# Fitting a helical minibinder to a YopX domain protein

A tryptophan on a β-strand offers its broad indole ring to a binder at this site on a YopX protein domain-containing protein from Bacillaceae. Around it lie charged side chains, glycine-containing loops and a second tryptophan.

Target sequence: MRSGKKAVYKGKEYEYISTDDEIYKLFVRKGSDAPDDFEINEKGNFQKFVNRDELDDVYNIRQFAKYKGHTFPIWEMDGEKLLLGEGSYTIAQEVGFSPSELPWERGLYKKWVSKIDVEEIVEERKPL

Starting minibinder, 76 residues: MSKEILDNKYEPPYKKVKKRIFYLMRKHKDNREISDLLYEILEGFEQQIEHDILEGREEKLEKRFEKVWKELEKIR

Predicted complex (target, then binder):
């Protein structure tokens, strides 16, 4: 799943965490290729601390699915399936979403849909 | 979102924070600016927790819960 905070470092996109002092921690998950100047942390994942001025761009990605004439945020991906979320009872009822069974997600309607049934996946890039 | 990543010690406060976020989302469902802010808070919260776990830094989780809770208190 591509959503989340991203930073571009030397022309390549990475996940990141900002720190308090304009220092960004770039992250590469174990099993992916990381540049040689990344460190390996205690869990075997790769990381590198960089200053903001070393980054070409910093932004947030949100992913949405166009499904049955509506646009829904994608909450999860699992292989060929997407979990779509919706807060409107009227829209949820129209397209067959079910209320979340989790007590802490009251008011959220969800549906697992196949990627085949999705009209389009759209990314929203929000500059930071 | 990652299931079963959290130690049982952290699961109750994690669920408490999420319950508050979804409560505010219901309360402000007709206010797009607030709803978008709440979604961003939730997304950042989940990402930060995941990275703390992937770093082996679970001791930071209590501070993350407190920080997010303070942000949520600013939203009525």

In the starting complex, binder Phe22, Tyr39 and Leu42 gathered around that strand tryptophan, target Trp75. The binder's first helix lay against the target loop from Trp104 to Leu108, while its second ran across the strands. All complexes described here were modelled, so structures and binding outcomes alike are predictions rather than measurements.

## Mutant 1: Y39D/G56R

Y39D/G56R sharply decreased predicted affinity. Binder Tyr39, in helix 2, had rested on target Arg62 and Trp75, whereas binder Gly56, in a loop, only grazed the target. The mutant could not be placed reliably. Trading a ring for a short carboxylate beside the indole was a plausible cause, though neither mutation was tested alone.

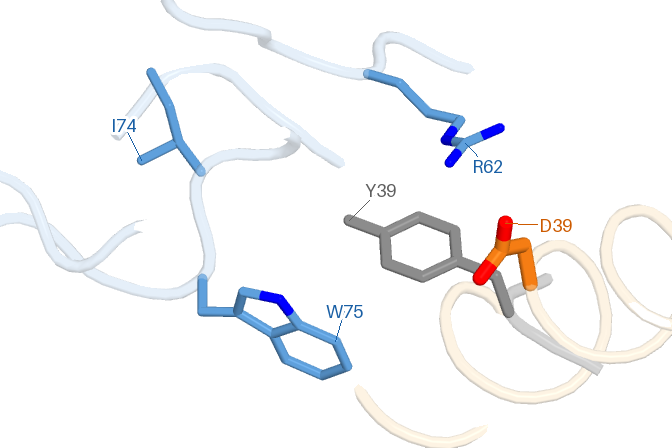
Y39D near target Arg62 and Trp75, with the old side chain gray, the new one orange and target residues blue. Throughout, dashed lines are the polar contacts of just the one model drawn; the discussion ignores those that don't recur across predictions.

## Mutant 2: F22R/R26Y

F22R/R26Y was inferior to the starting design by the score. In binder helix 1, Phe22 had covered target Trp75, Glu105 and Leu108, and binder Arg26 had hydrogen-bonded to the backbone of target Arg106. No dependable pose emerged, so lost nonpolar packing, the lost bond or both may have been responsible.

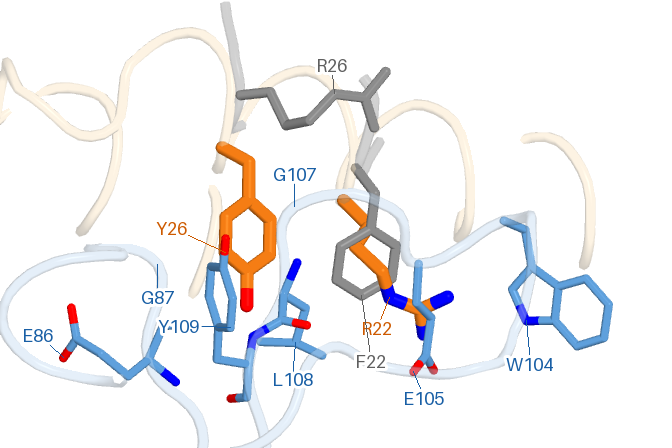
F22R/R26Y beside target Trp104, Glu105, Gly107 and Leu108.

## Mutant 3: K29D

K29D increased predicted affinity and became the best design so far. Lys29, in the loop after binder helix 1, had lacked a steady partner. In a shifted pose, the aspartate lay against target Tyr89, bonded to it backbone to backbone, and hydrogen-bonded to target Tyr109. Binder Met25 and Arg32 also gained contacts, apparently helping to offset the departure of binder Lys15 and Lys18 from target Trp104.

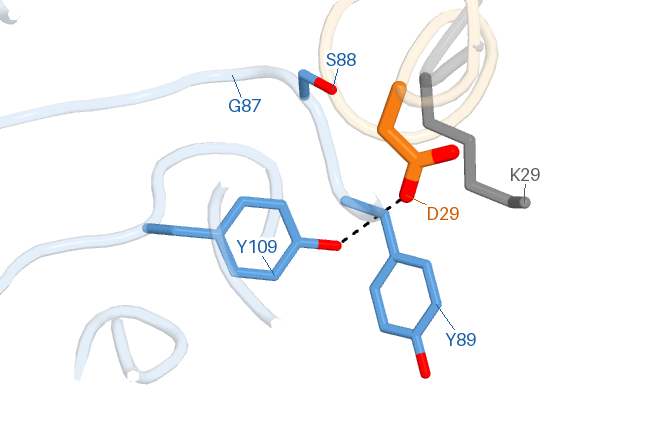
K29D with target Ser88, Tyr89 and Tyr109.

## Mutant 4: M25V

Adding M25V made the design far less likely to bind, by the model. Met25, in binder helix 1, had reached target Gly107 and Leu108, but valine found no lasting contact. The pose moved, and binder Asp29 lost its backbone bond to target Tyr89. The short, branched side chain probably lacked methionine's reach.

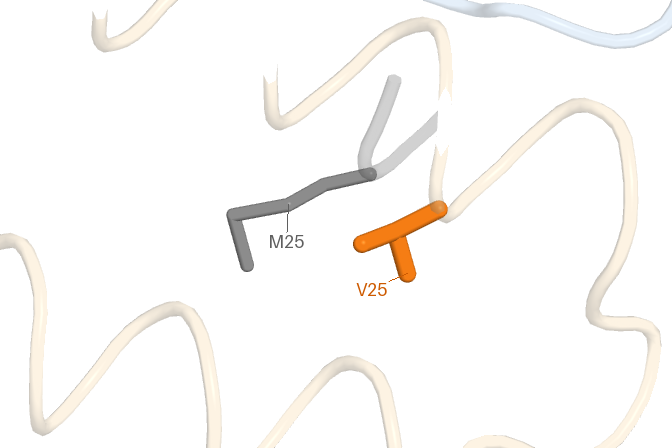
M25V, with no target residue near enough to be drawn.

## Mutant 5: E43N

With E43N, predicted affinity decreased relative to the K29D design. Glu43, in binder helix 2, had formed a salt bridge with target Arg62. The shorter, neutral asparagine merely brushed target Ser3 and Gly4, suggesting that the ion pair had been useful.

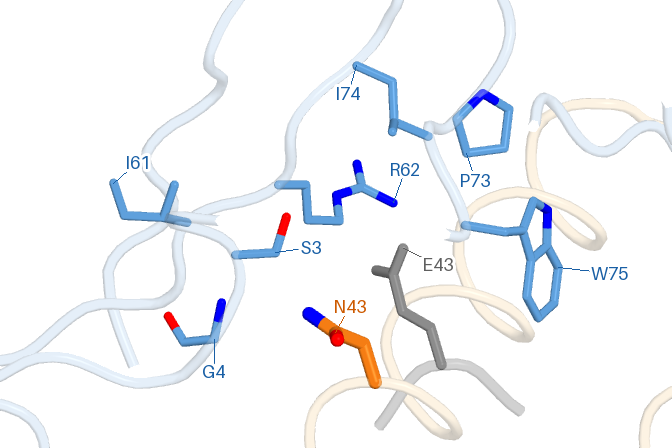
E43N among target Ser3, Gly4 and Arg62.

## Mutant 6: D29G

D29G was superior by the score and took over as the best design so far. Glycine gave up the bond to target Tyr109, but kept the backbone pairing with target Tyr89 and added a backbone hydrogen bond to target Ser88. Binder Arg26 also regained target Arg106 and Gly107. This loop position seemed to contribute mainly through its backbone, which glycine's flexibility may have helped to place.

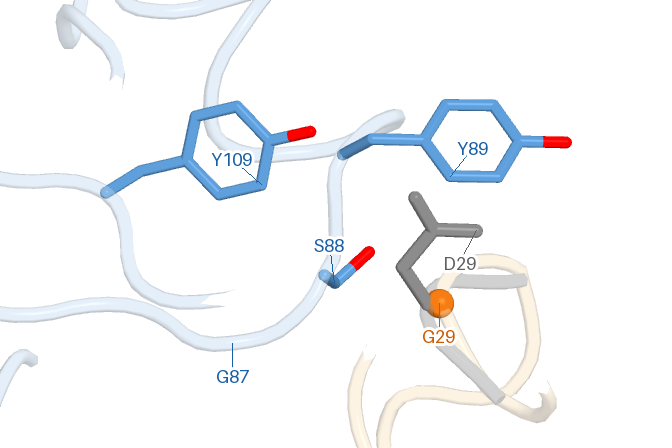
D29G next to target Ser88, Tyr89 and Tyr109.

## Mutant 7: G29Y/R32H

G29Y/R32H was far inferior to the Gly29 design by the score. Arg32, early in binder helix 2, had made a salt bridge to target Glu86 and a hydrogen bond to the backbone of target Thr71. Histidine, shorter and mostly neutral, would struggle to do both, and tyrosine may have crowded the loop. The model found no convincing arrangement.

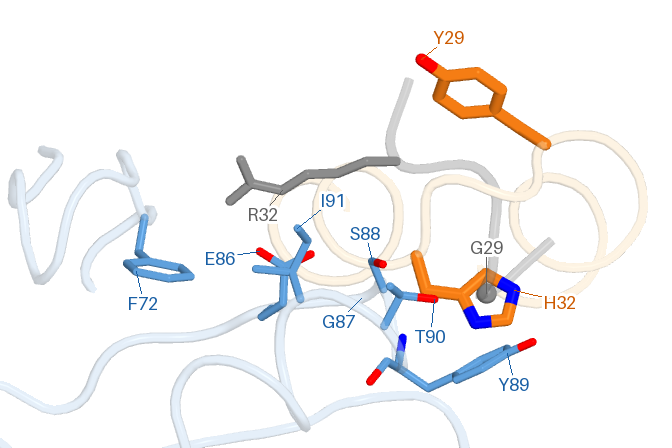
G29Y/R32H near target Glu86, Ser88, Tyr89 and Ile91.

## Mutant 8: G29I/R32K

G29I/R32K brought a large decrease in predicted affinity. The binder adopted a different pose, in which neither new residue held on to the target. Lysine preserved the charge but lacked arginine's branched set of hydrogen-bond donors, while isoleucine would restrict the loop. Either could explain the result.

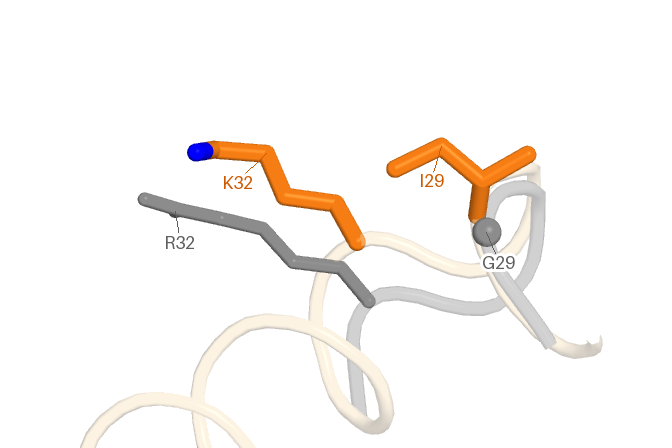
G29I/R32K, with no target residue within drawing distance.

## Mutant 9: E55L/K63T

The model judged E55L/K63T much less likely to bind. Glu55, ending binder helix 2, had paired with target Lys25 and hydrogen-bonded to target Asn41 and Asn45. Lys63, in binder helix 3, had paired with target Asp20. Removing both charges probably cost too much polar complementarity, and the mutant's placement was uncertain.

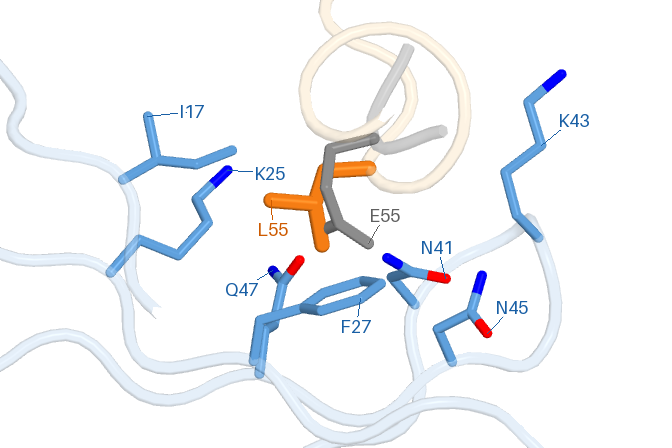
E55L with target Ile17, Lys25, Asn41 and Asn45.

## Mutant 10: S35L

S35L decreased predicted affinity. Ser35, in binder helix 2, had sat against target Gly87. Leucine touched target Ser88 as well, but binder Met25 left target Gly107 and Leu108 as helix 1 rearranged its contacts. Extra bulk so near the target backbone may have disturbed the neighboring fit.

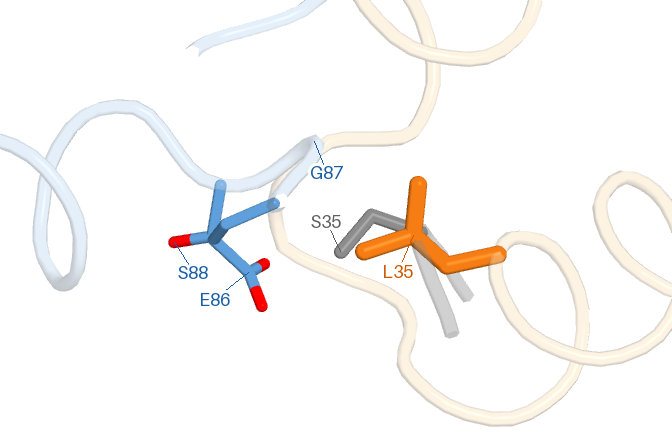
S35L beside target Glu86, Gly87 and Ser88.

## Mutant 11: Y39R

By the score, Y39R was markedly inferior to the best design so far. Binder Tyr39 had nestled among target Pro73, Trp75, Gly85 and Leu108, of which arginine kept only Trp75. This largely nonpolar patch appeared to suit a ring much better than a flexible, charged chain.

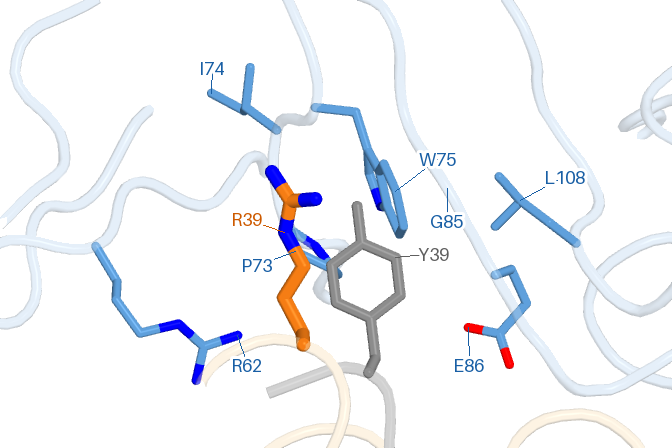
Y39R among target Pro73, Trp75, Gly85 and Leu108.

## Mutant 12: R26L/E40L

After R26L/E40L, predicted affinity decreased steeply. Binder Arg26 had bonded to the backbone of target Arg106 despite their like charges, and Glu40, in binder helix 2, had formed salt bridges with target Arg62 and Lys126. Leucine side chains can make neither interaction. No trustworthy pose resulted, and the two losses could not be separated.

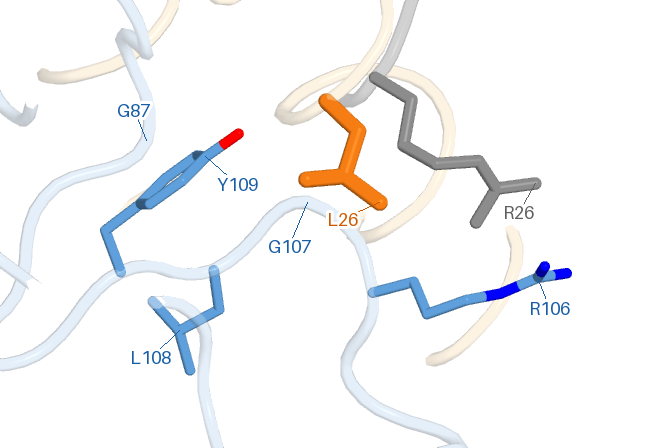
R26L near target Arg106, Gly107 and Leu108.

## Mutant 13: E43D

E43D left the design less likely to bind, by the model. Aspartate kept the charge of binder Glu43 yet lost the salt bridge to target Arg62, only skimming target Asn60. Together with E43N, this suggested that the position needed glutamate's length.

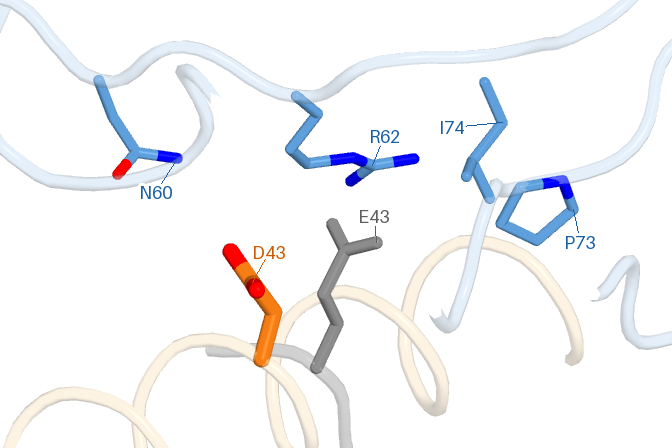
E43D with target Asn60 and Arg62.

## Mutant 14: S35Q

S35Q proved far inferior by the score. Glutamine scarcely met target Gly87, where the binder's serine had fitted closely. The pose slid, and binder Met25 again lost target Gly107 and Leu108. Since both polar and nonpolar replacements fared poorly, size was the likelier problem.

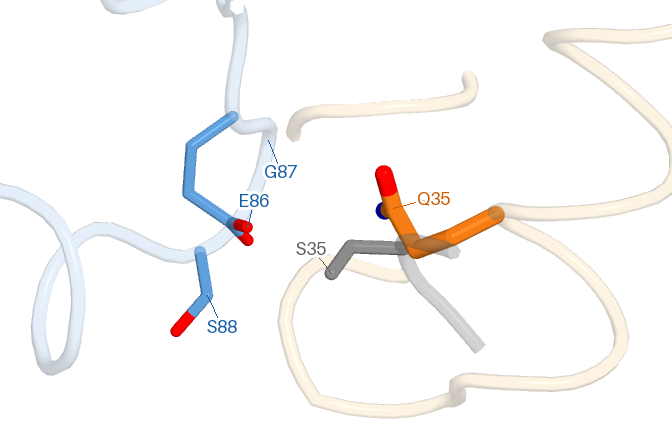
S35Q alongside target Glu86, Gly87 and Ser88.

## Mutant 15: D30F

D30F greatly decreased predicted affinity. Asp30, in the binder loop, had leaned on target Tyr89. Phenylalanine might have stacked on that ring, but it found no steady partner and the binder docked differently. The single lost contact did not readily explain so large an effect.

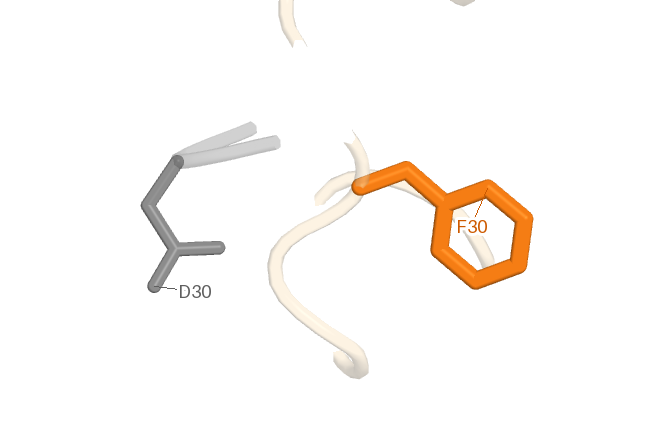
D30F, with no target residue close enough to show.

## Mutant 16: R32A

With R32A, binding became far less likely, by the model. Alanine removed the binder side chain that had engaged target Glu86 and the Thr71 backbone while lying across target Ser88 and Ile91. No reliable complex formed. Losing this arginine could therefore have sufficed to undermine mutants 7 and 8.

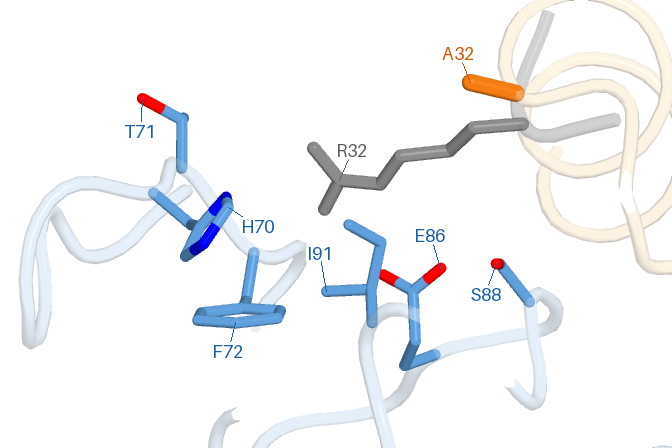
R32A near target Thr71, Glu86, Ser88 and Ile91.

## Mutant 17: Y39F/L54H

Y39F/L54H increased predicted affinity over the Gly29 design and became the best design so far. Binder Phe39 kept the tyrosine's partners and added target Glu86 and Gly87, perhaps settling closer without the hydroxyl. Late in binder helix 2, where Leu54 had made only glancing contact, histidine pressed against target Phe27, Arg29 and Asn45 and hydrogen-bonded to the latter two. Both sites gained contacts, so neither mutation could take sole credit.

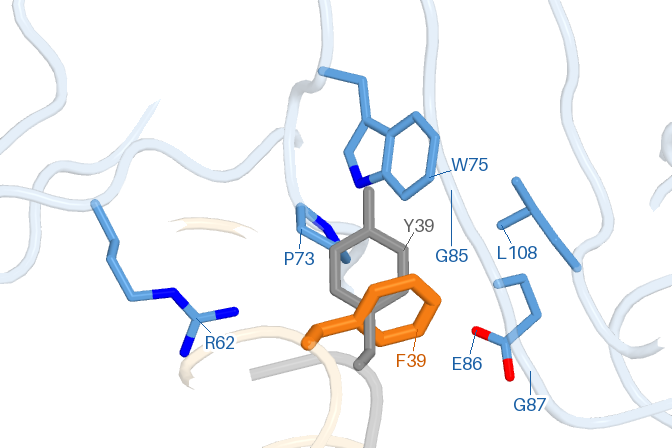
Y39F among target Pro73, Trp75, Glu86, Gly87 and Leu108.

## Mutant 18: F39L/H51E

F39L/H51E was inferior to mutant 17 by the score. Binder Leu39 retained only target Trp75 and Glu86, consistent with poorer coverage than a ring provides. In binder helix 2, Glu51 gained a salt bridge to target Lys5, but lost histidine's contact with target Phe27 and its hydrogen bonds to target Glu15 and the Tyr16 backbone. The new ion pair apparently could not repay the combined losses.

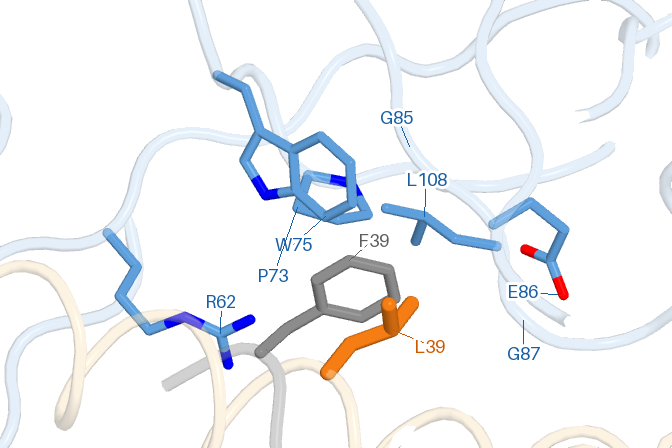
F39L with target Pro73, Trp75, Glu86 and Leu108.

## What the target wants from a binder

The best design overall was mutant 17, which differed from the start by K29G/Y39F/L54H. Its predicted affinity was far higher than the starting design's, and its interface was modelled with confidence.

Final sequence: MSKEILDNKYEPPYKKVKKRIFYLMRKHGDNREISDLLFEILEGFEQQIEHDIHEGREEKLEKRFEKVWKELEKIR

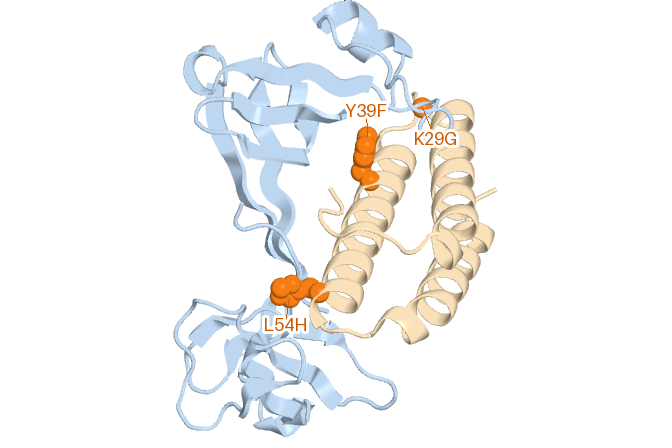
The whole final complex, with the target pale blue, the binder pale orange and side chains that differ from the start as orange spheres.

The predictions favored a nonpolar center around target Trp75, supplied by binder Phe22, Leu42 and an aromatic ring at position 39. Along binder helix 1, they favored methionine's reach at position 25, in a design where Arg26 bonded to the target backbone and lysines lay against target Trp104. Glycine at binder position 29, aspartate at 30 and a small serine at 35 best suited the target loop around Gly87. Binder Arg32 was also worth keeping, although it made no steady contact in the final model.

Polar partners completed the favored interface: binder Glu40, Glu43 and Glu55 faced target Lys126, Arg62 and Lys25, respectively, while binder His51 and His54 combined packing with hydrogen bonding. The predictions argued against charge at binder position 39, bulk at 30 or 35, and shorter side chains at 25, 32 or 43. Less directly, from paired mutations, they also discouraged trading salt-bridging glutamates for leucine.